# Side-chain requirements of a minibinder against *Perkinsus olseni* hydroxyacylglutathione hydrolase

The surface that the binder covers on *Perkinsus olseni* hydroxyacylglutathione hydrolase consists largely of strands and loops, with nonpolar side chains lying beside exposed backbone. The 68-residue minibinder meets it mainly through helices 1 and 3. All structures and outcomes described here are computed predictions, not measurements.

Target sequence: MMDGLDKAVEGGDEFKFGDLTVKVYDLPGHTRGHVGYHFPEANAFFCGDTLFVLGCGRMFEGTKGQFWSTLQKIRGLPKDTVMFCAHEYSQSNAKFARYVDPTNECLKTASDVITDMRSRGEATVPSMLADELLCNPFLRVEDEAIQKRAAELTKTQAHDLSDVFAQVRLLKDSF

Starting binder: MSDKEALKALAKMFIKFKYAKRGSSDSKEHFIEFIKLFKMFSEDNKEILAKIFEDNYFSVFKWIYEER

Modelled complex:
Amino acid sequence: MMDGLDKAVEGGDEFKFGDLTVKVYDLPGHTRGHVGYHFPEANAFFCGDTLFVLGCGRMFEGTKGQFWSTLQKIRGLPKDTVMFCAHEYSQSNAKFARYVDPTNECLKTASDVITDMRSRGEATVPSMLADELLCNPFLRVEDEAIQKRAAELTKTQAHDLSDVFAQVRLLKDSF
Amino acid sequence: MSDKEALKALAKMFIKFKYAKRGSSDSKEHFIEFIKLFKMFSEDNKEILAKIFEDNYFSVFKWIYEER
């Protein structure tokens, strides 16, 4: 009987995968009970529907505070972490990202690369966290240009970073 | 192939399979390679992979693992 894996896993759990360590992260926000799996020795993180290339999951069961806190956990991973998300949404996500962060030159370059890859039928997953930190608007809500743009487009004021996250998520939902 | 290399190769092949156009020769090729890679892991590691993929990619991975 495999006791640890016959039961629900939760954030903070650790176990072995051969010679590798697996660290479990609670990632509430998209859904309430979602978890991610970090293999630090392999520089790999499996995040499911929490984060996508240039995007993030919809907020079905969580709050803006929970989801922003979840994204902060991901931002805290080593920058050379390879992110394995669940869907190939990169082209549509790039269009929205350019809409809310139009002056970001790294994002313009990433968008062009994604378009070229997709024109050849190539997968854009996995991505590097370092690149997501530079380009993904859901990881960049501290950026003054994004904050200003989100406030303009929603016609609302943000009082903290979770508000900015929620503004960006709302804009994506209606895009 | 080391455990970390095998893990990364498996995950990349699963993503290629999941994204490929249904019914295409690429989809079938990616599925076959995914199964080959998956079978190389120990039974204990297969159960861990099933849990990780079930939690993140549930319907496709569970179907593949259990319906063979």

Each variant is compared with the parent sequence, the best design up to that point. Mutations always refer to the binder.

## 1. I48F and L49F

Scoring of I48F with L49F places the variant below the parent sequence in predicted binding. In the parent, both helix 3 residues rest on target F17, and I48 also touches target L5 and F15. Two aromatic rings may crowd this patch, but the variant cannot be placed reliably and is dropped.

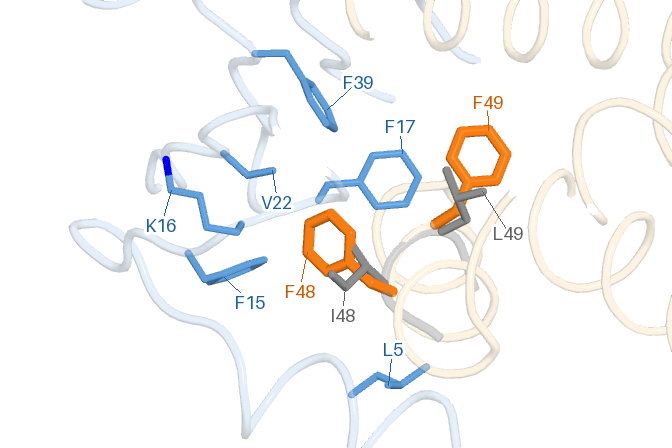
I48F and L49F near target L5, F15 and F17, with old side chains gray, new ones orange and target residues blue. Throughout, dashed lines are the polar contacts of just the one model drawn; some don't hold up in repeat predictions, and the text doesn't count them.

## 2. L7F and E47D

L7F with E47D is predicted to be unfavorable for binding. Binder L7, in helix 1, lies against target F17, F39 and F46, whereas E47, in helix 3, only grazes target L5. The more extensive contacts make position 7 the likelier cause, although the variant's placement is uncertain. Neither mutation is kept.

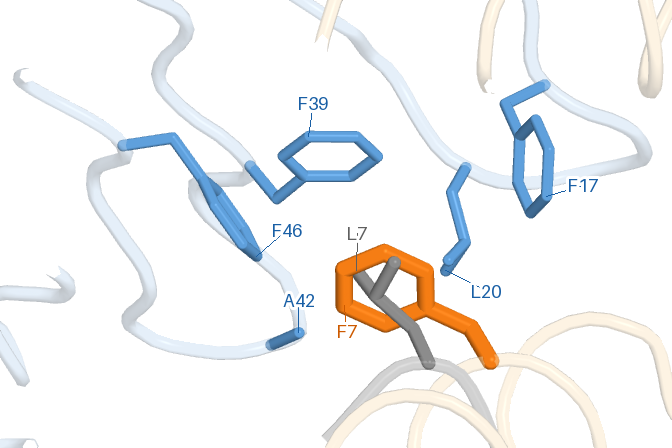
L7F near target F17, L20, F39, A42 and F46.

## 3. L7Y and Y19Q

Per the model, L7Y with Y19Q probably impairs recognition of the target. Tyrosine brings bulk and a hydroxyl to the nonpolar site of binder L7, while glutamine removes the helix 1 ring that lies on target E88. No dependable complex emerges to separate these effects, and the parent stands.

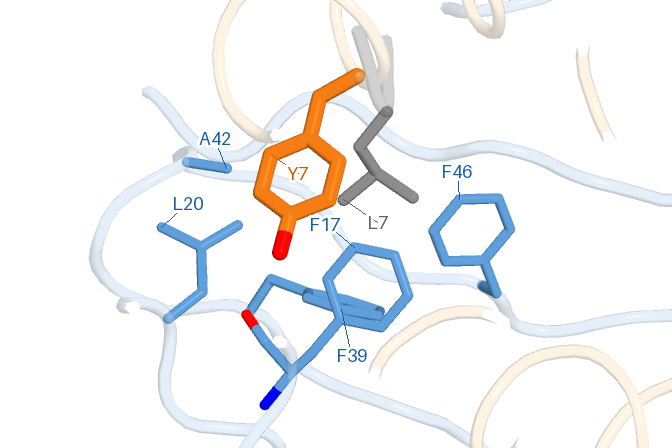
L7Y near target F17, F39 and F46, with the variant laid onto the earlier design's pose.

## 4. K18R and N45S

For K18R with N45S, the predicted outcome is essentially unchanged affinity. In helix 1, arginine keeps the lysine's hydrogen bond to the backbone of target A86 and also bonds to target H87. In helix 3, serine still touches target F17 but loses the asparagine's bond to the target G18 backbone. The effects may cancel or may both be small, and the pair is not adopted.

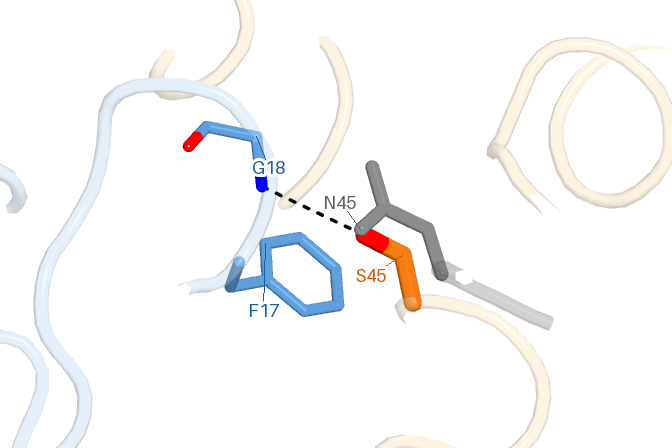
N45S beside target F17 and G18.

## 5. K12I and N56Q

The combination of K12I and N56Q greatly helps predicted binding. In helix 1, isoleucine retains the lysine's contact with target P126 and adds target F84, a suitable partner for a nonpolar side chain. In helix 3, N56 touches only target G48, bonding to its backbone. The longer glutamine bonds to the backbone of target V35, C47 and G48 and lies against target Y37 and F46.

Binder L7 loses contact with target F46, but better packing and a better-placed amide plausibly outweigh this. Both mutations enter the parent sequence, their separate shares unknown.

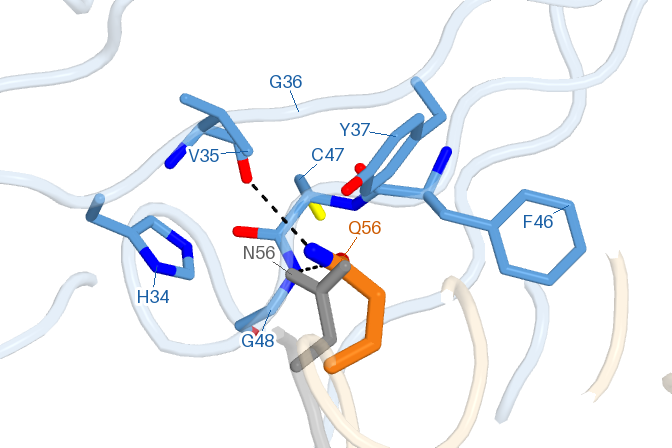
N56Q among target V35, Y37, F46, C47 and G48.

## 6. I48M and I52A

As a variant of the parent, I48M with I52A is expected to be a far weaker binder. Binder I48 now contacts target M2, L5, F15 and F17, and I52, one turn along, covers target Y37 and F39. Flexible methionine and small alanine probably fill this hydrophobic surface less well, though the modelled complex is unreliable. Both isoleucines stay.

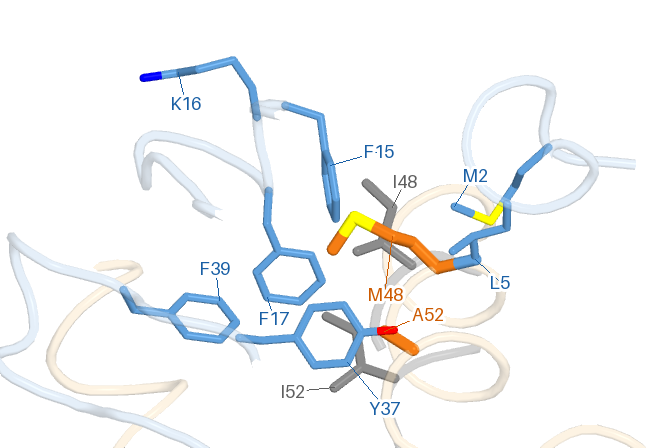
I48M and I52A near target L5, F15, F17, Y37 and F39.

## 7. K8Q and Q56R

Scoring of K8Q with Q56R places predicted binding far below that of the parent. In helix 1, glutamine preserves the lysine's bond to the target A42 backbone but not its packing there. Arginine at 56 forms no persistent contact, giving up the glutamine's backbone bonds and aromatic neighbors, which suggests that the site suits a smaller, neutral amide. A new bond from binder K51 to the target L5 backbone does not compensate, and the variant is discarded.

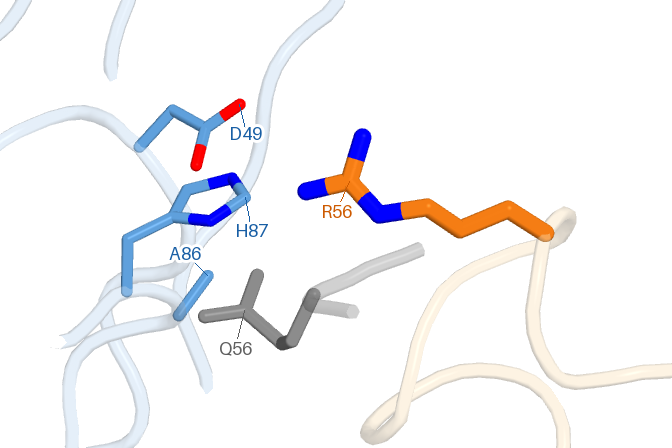
Q56R near target D49, A86 and H87, with the old binder laid onto the new pose.

## 8. Y19K and D44E

Y19K with D44E is predicted to be strongly unfavorable for binding. In this parent, Y19 bonds to the backbone of target A86 and H87 and rests on H87 and E88. Lysine instead lies against target R118 and A123 and bonds to the target G121 backbone, where repulsion from R118 is a plausible cost. In helix 3, glutamate loses the hold of D44 on target M1, and binder I12 also leaves target F84. The parent is retained.

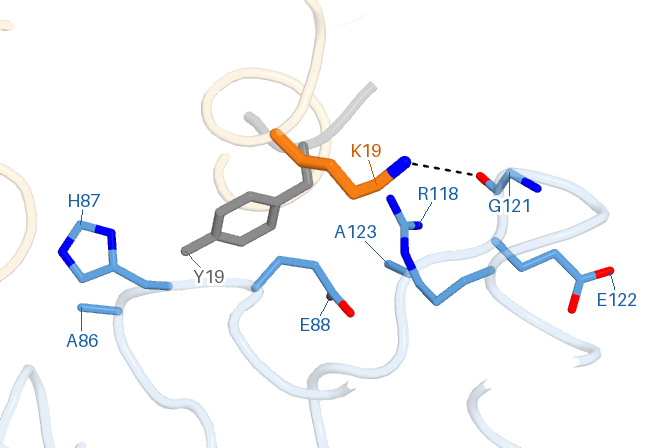
Y19K near target H87, E88, R118, G121 and A123.

## 9. L7F and I48W

Per the model, L7F with I48W probably weakens recognition of the target. Phenylalanine extends the leucine's contacts to target L20, A42 and F46. Tryptophan keeps target F15 and F17 but exchanges M2 and L5 for K7 and V9, and binder D44 gains a salt bridge to target K7.

However, binder D3, K8 and A11 lose interactions with target L20, A42 and F46, respectively. The large rings may therefore make contacts at the expense of the seating of helix 1. Neither is kept.

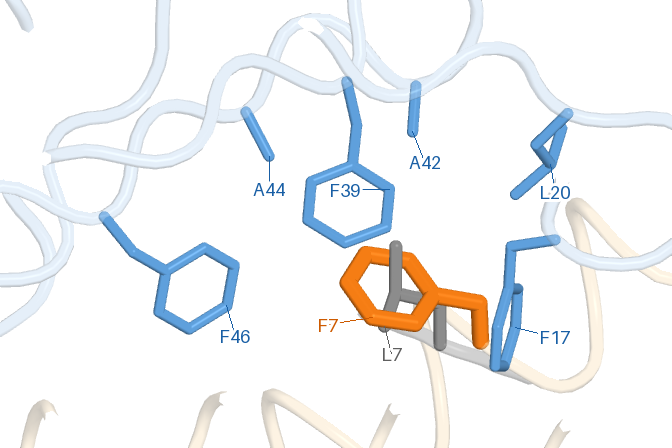
L7F among target F17, L20, F39, A42 and F46.

## 10. I48L and D55N

For I48L with D55N, the predicted outcome is a large loss of affinity. Leucine moves the branch point of the side chain facing target F15 and F17, and asparagine removes the charge from the helix 3 residue that bonds to target Y37. With no trustworthy placement, contacts cannot explain why such conservative mutations cost so much. The parent stands.

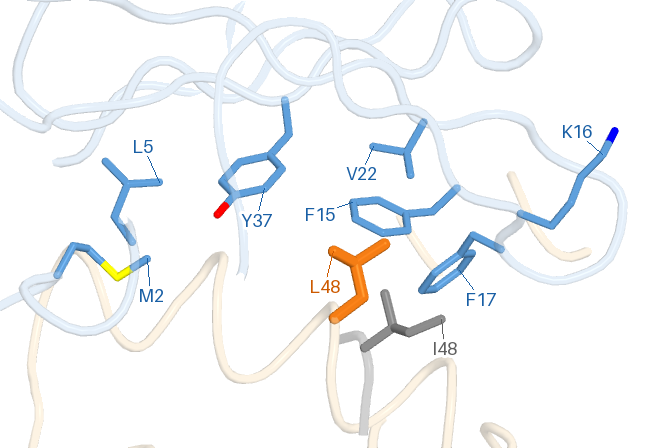
I48L near target M2, L5, F15 and F17.

## 11. D3N and K51Y

Combining D3N and K51Y helps binding in the prediction. Binder D3, early in helix 1, bonds to the backbone of target D19 but sits near its negative charge. Asparagine still bonds to D19 and touches target L20, presumably without the repulsion. In helix 3, K51 touches only target L5 in this parent, whereas tyrosine covers L5 and V9 and bonds to the V9 backbone. Either mutation could contribute, and both are carried forward.

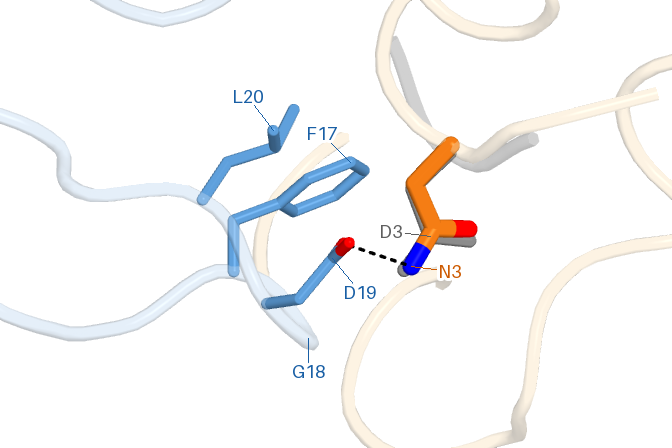
D3N beside target D19 and L20.

## 12. K18R and Y19V

As a variant of the new parent, K18R with Y19V is predicted to be a stronger binder. Binder K18 has only marginal contact with target A86 here, while arginine bonds to its backbone. Valine gives up the tyrosine's bonds to the target A86 and H87 backbone and settles against target E88 and A123, so those bonds appear dispensable. Since K18R brings no net gain alongside N45S, its benefit may depend on context. Both mutations join the parent sequence.

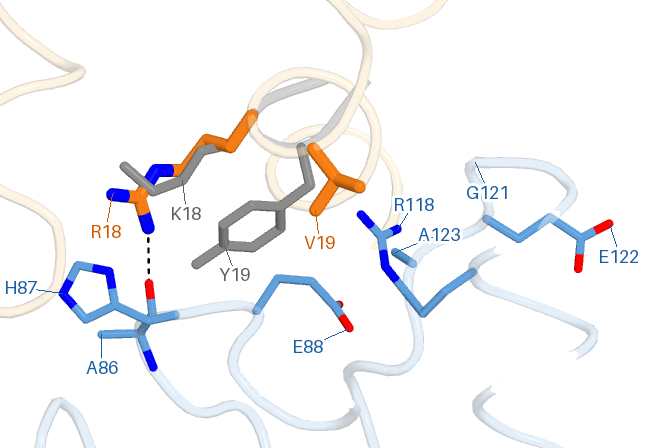
Y19V and K18R near target A86, H87, E88 and A123.

## 13. I15S and G23E

Scoring of I15S with G23E puts predicted binding far below the parent's. Binder I15, in helix 1, spans target F84 and V125. Serine reaches only V125, and binder K8 also loses F84. Glutamate gives loop position 23, previously without lasting contact, a salt bridge to target R118, which apparently cannot offset the lost hydrophobic packing. The variant is dropped.

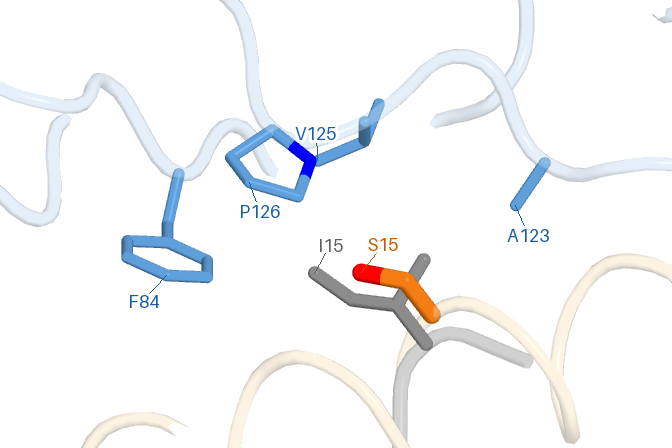
I15S near target F84, A123, V125 and P126.

## 14. D44N and Q56V

D44N with Q56V is computed to be unfavorable for binding. Binder position 44 only brushes the target's N-terminus with either side chain. Valine preserves the glutamine's contacts with target Y37 and F46 but cannot replace its bonds to the target V35 and G48 backbone. Packing alone thus seems insufficient at 56, and the parent is retained.

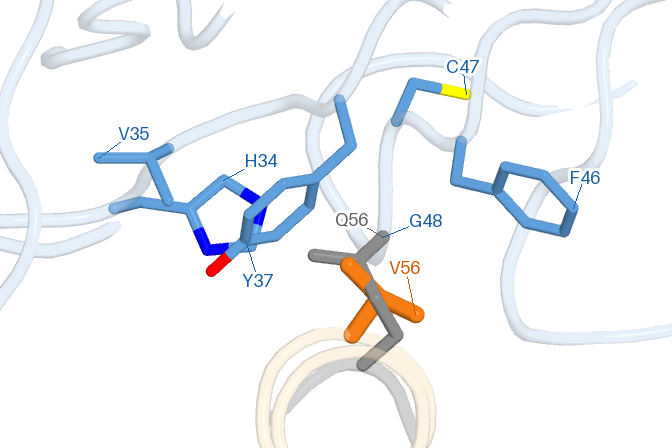
Q56V near target V35, Y37, F46 and G48.

## 15. I15S and Q56T

Per the model, I15S with Q56T probably impairs recognition of the target. Serine again loses target F84, and threonine, perhaps too short to replace glutamine, makes no stable contact. The binder shifts: its V19 and I52 gain contacts with target R118 and F46, but its Y51 and D55 lose their bonds to target V9 and Y37. Neither mutation is kept.

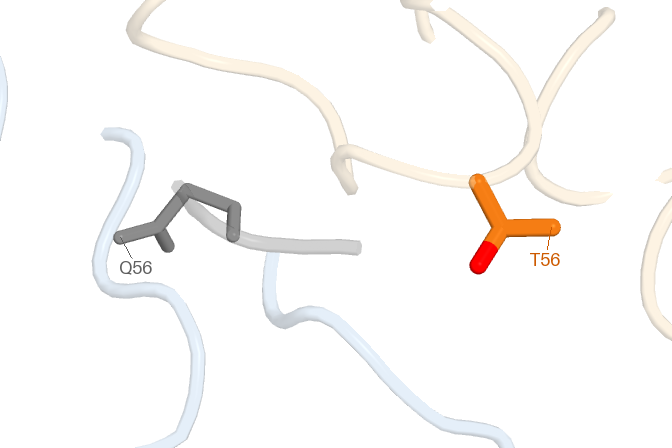
Q56T with the old binder laid onto the new pose, where no target residue is close enough to be drawn.

## The final design and the preferences of the target

The best design overall is variant 12, which carries D3N, K12I, K18R, Y19V, K51Y and N56Q. Its interface is modelled with confidence, and its predicted binding is far better than that of the starting binder.

Final binder: MSNKEALKALAIMFIKFRVAKRGSSDSKEHFIEFIKLFKMFSEDNKEILAYIFEDQYFSVFKWIYEER

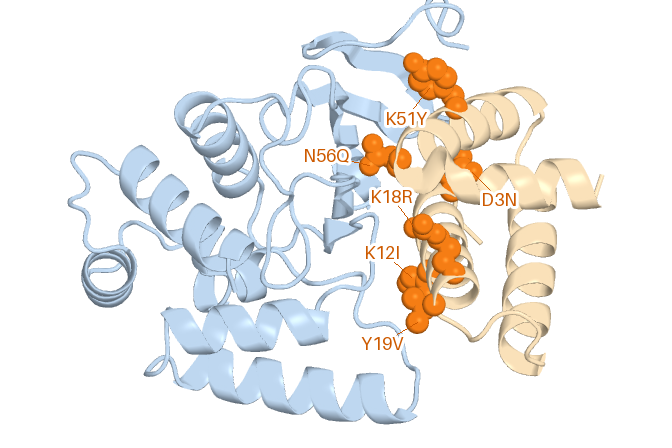
The final complex, with the target pale blue, the binder pale orange and side chains that differ from the start as orange spheres.

Because mutations come in pairs, preferences at single positions remain inferences. The predictions favor aliphatic binder residues over the target's aromatic surface: L7 on F39, I12 and I15 on F84, I48 and L49 on F17, and I52 on Y37 and F39. Around these, they favor binder side chains that reach the target backbone, notably Q56 at V35 and G48, Y51 at V9, and R18 at A86. Binder D55 is best left bonded to target Y37, with neutral asparagine at 3 beside target D19 and compact valine at 19.

The predictions argue against aromatic rings at binder positions 7 and 48, smaller side chains at 15 and 52, like charges near target D19 or R118, and exchanging I48 or Q56 for any of the alternatives tested.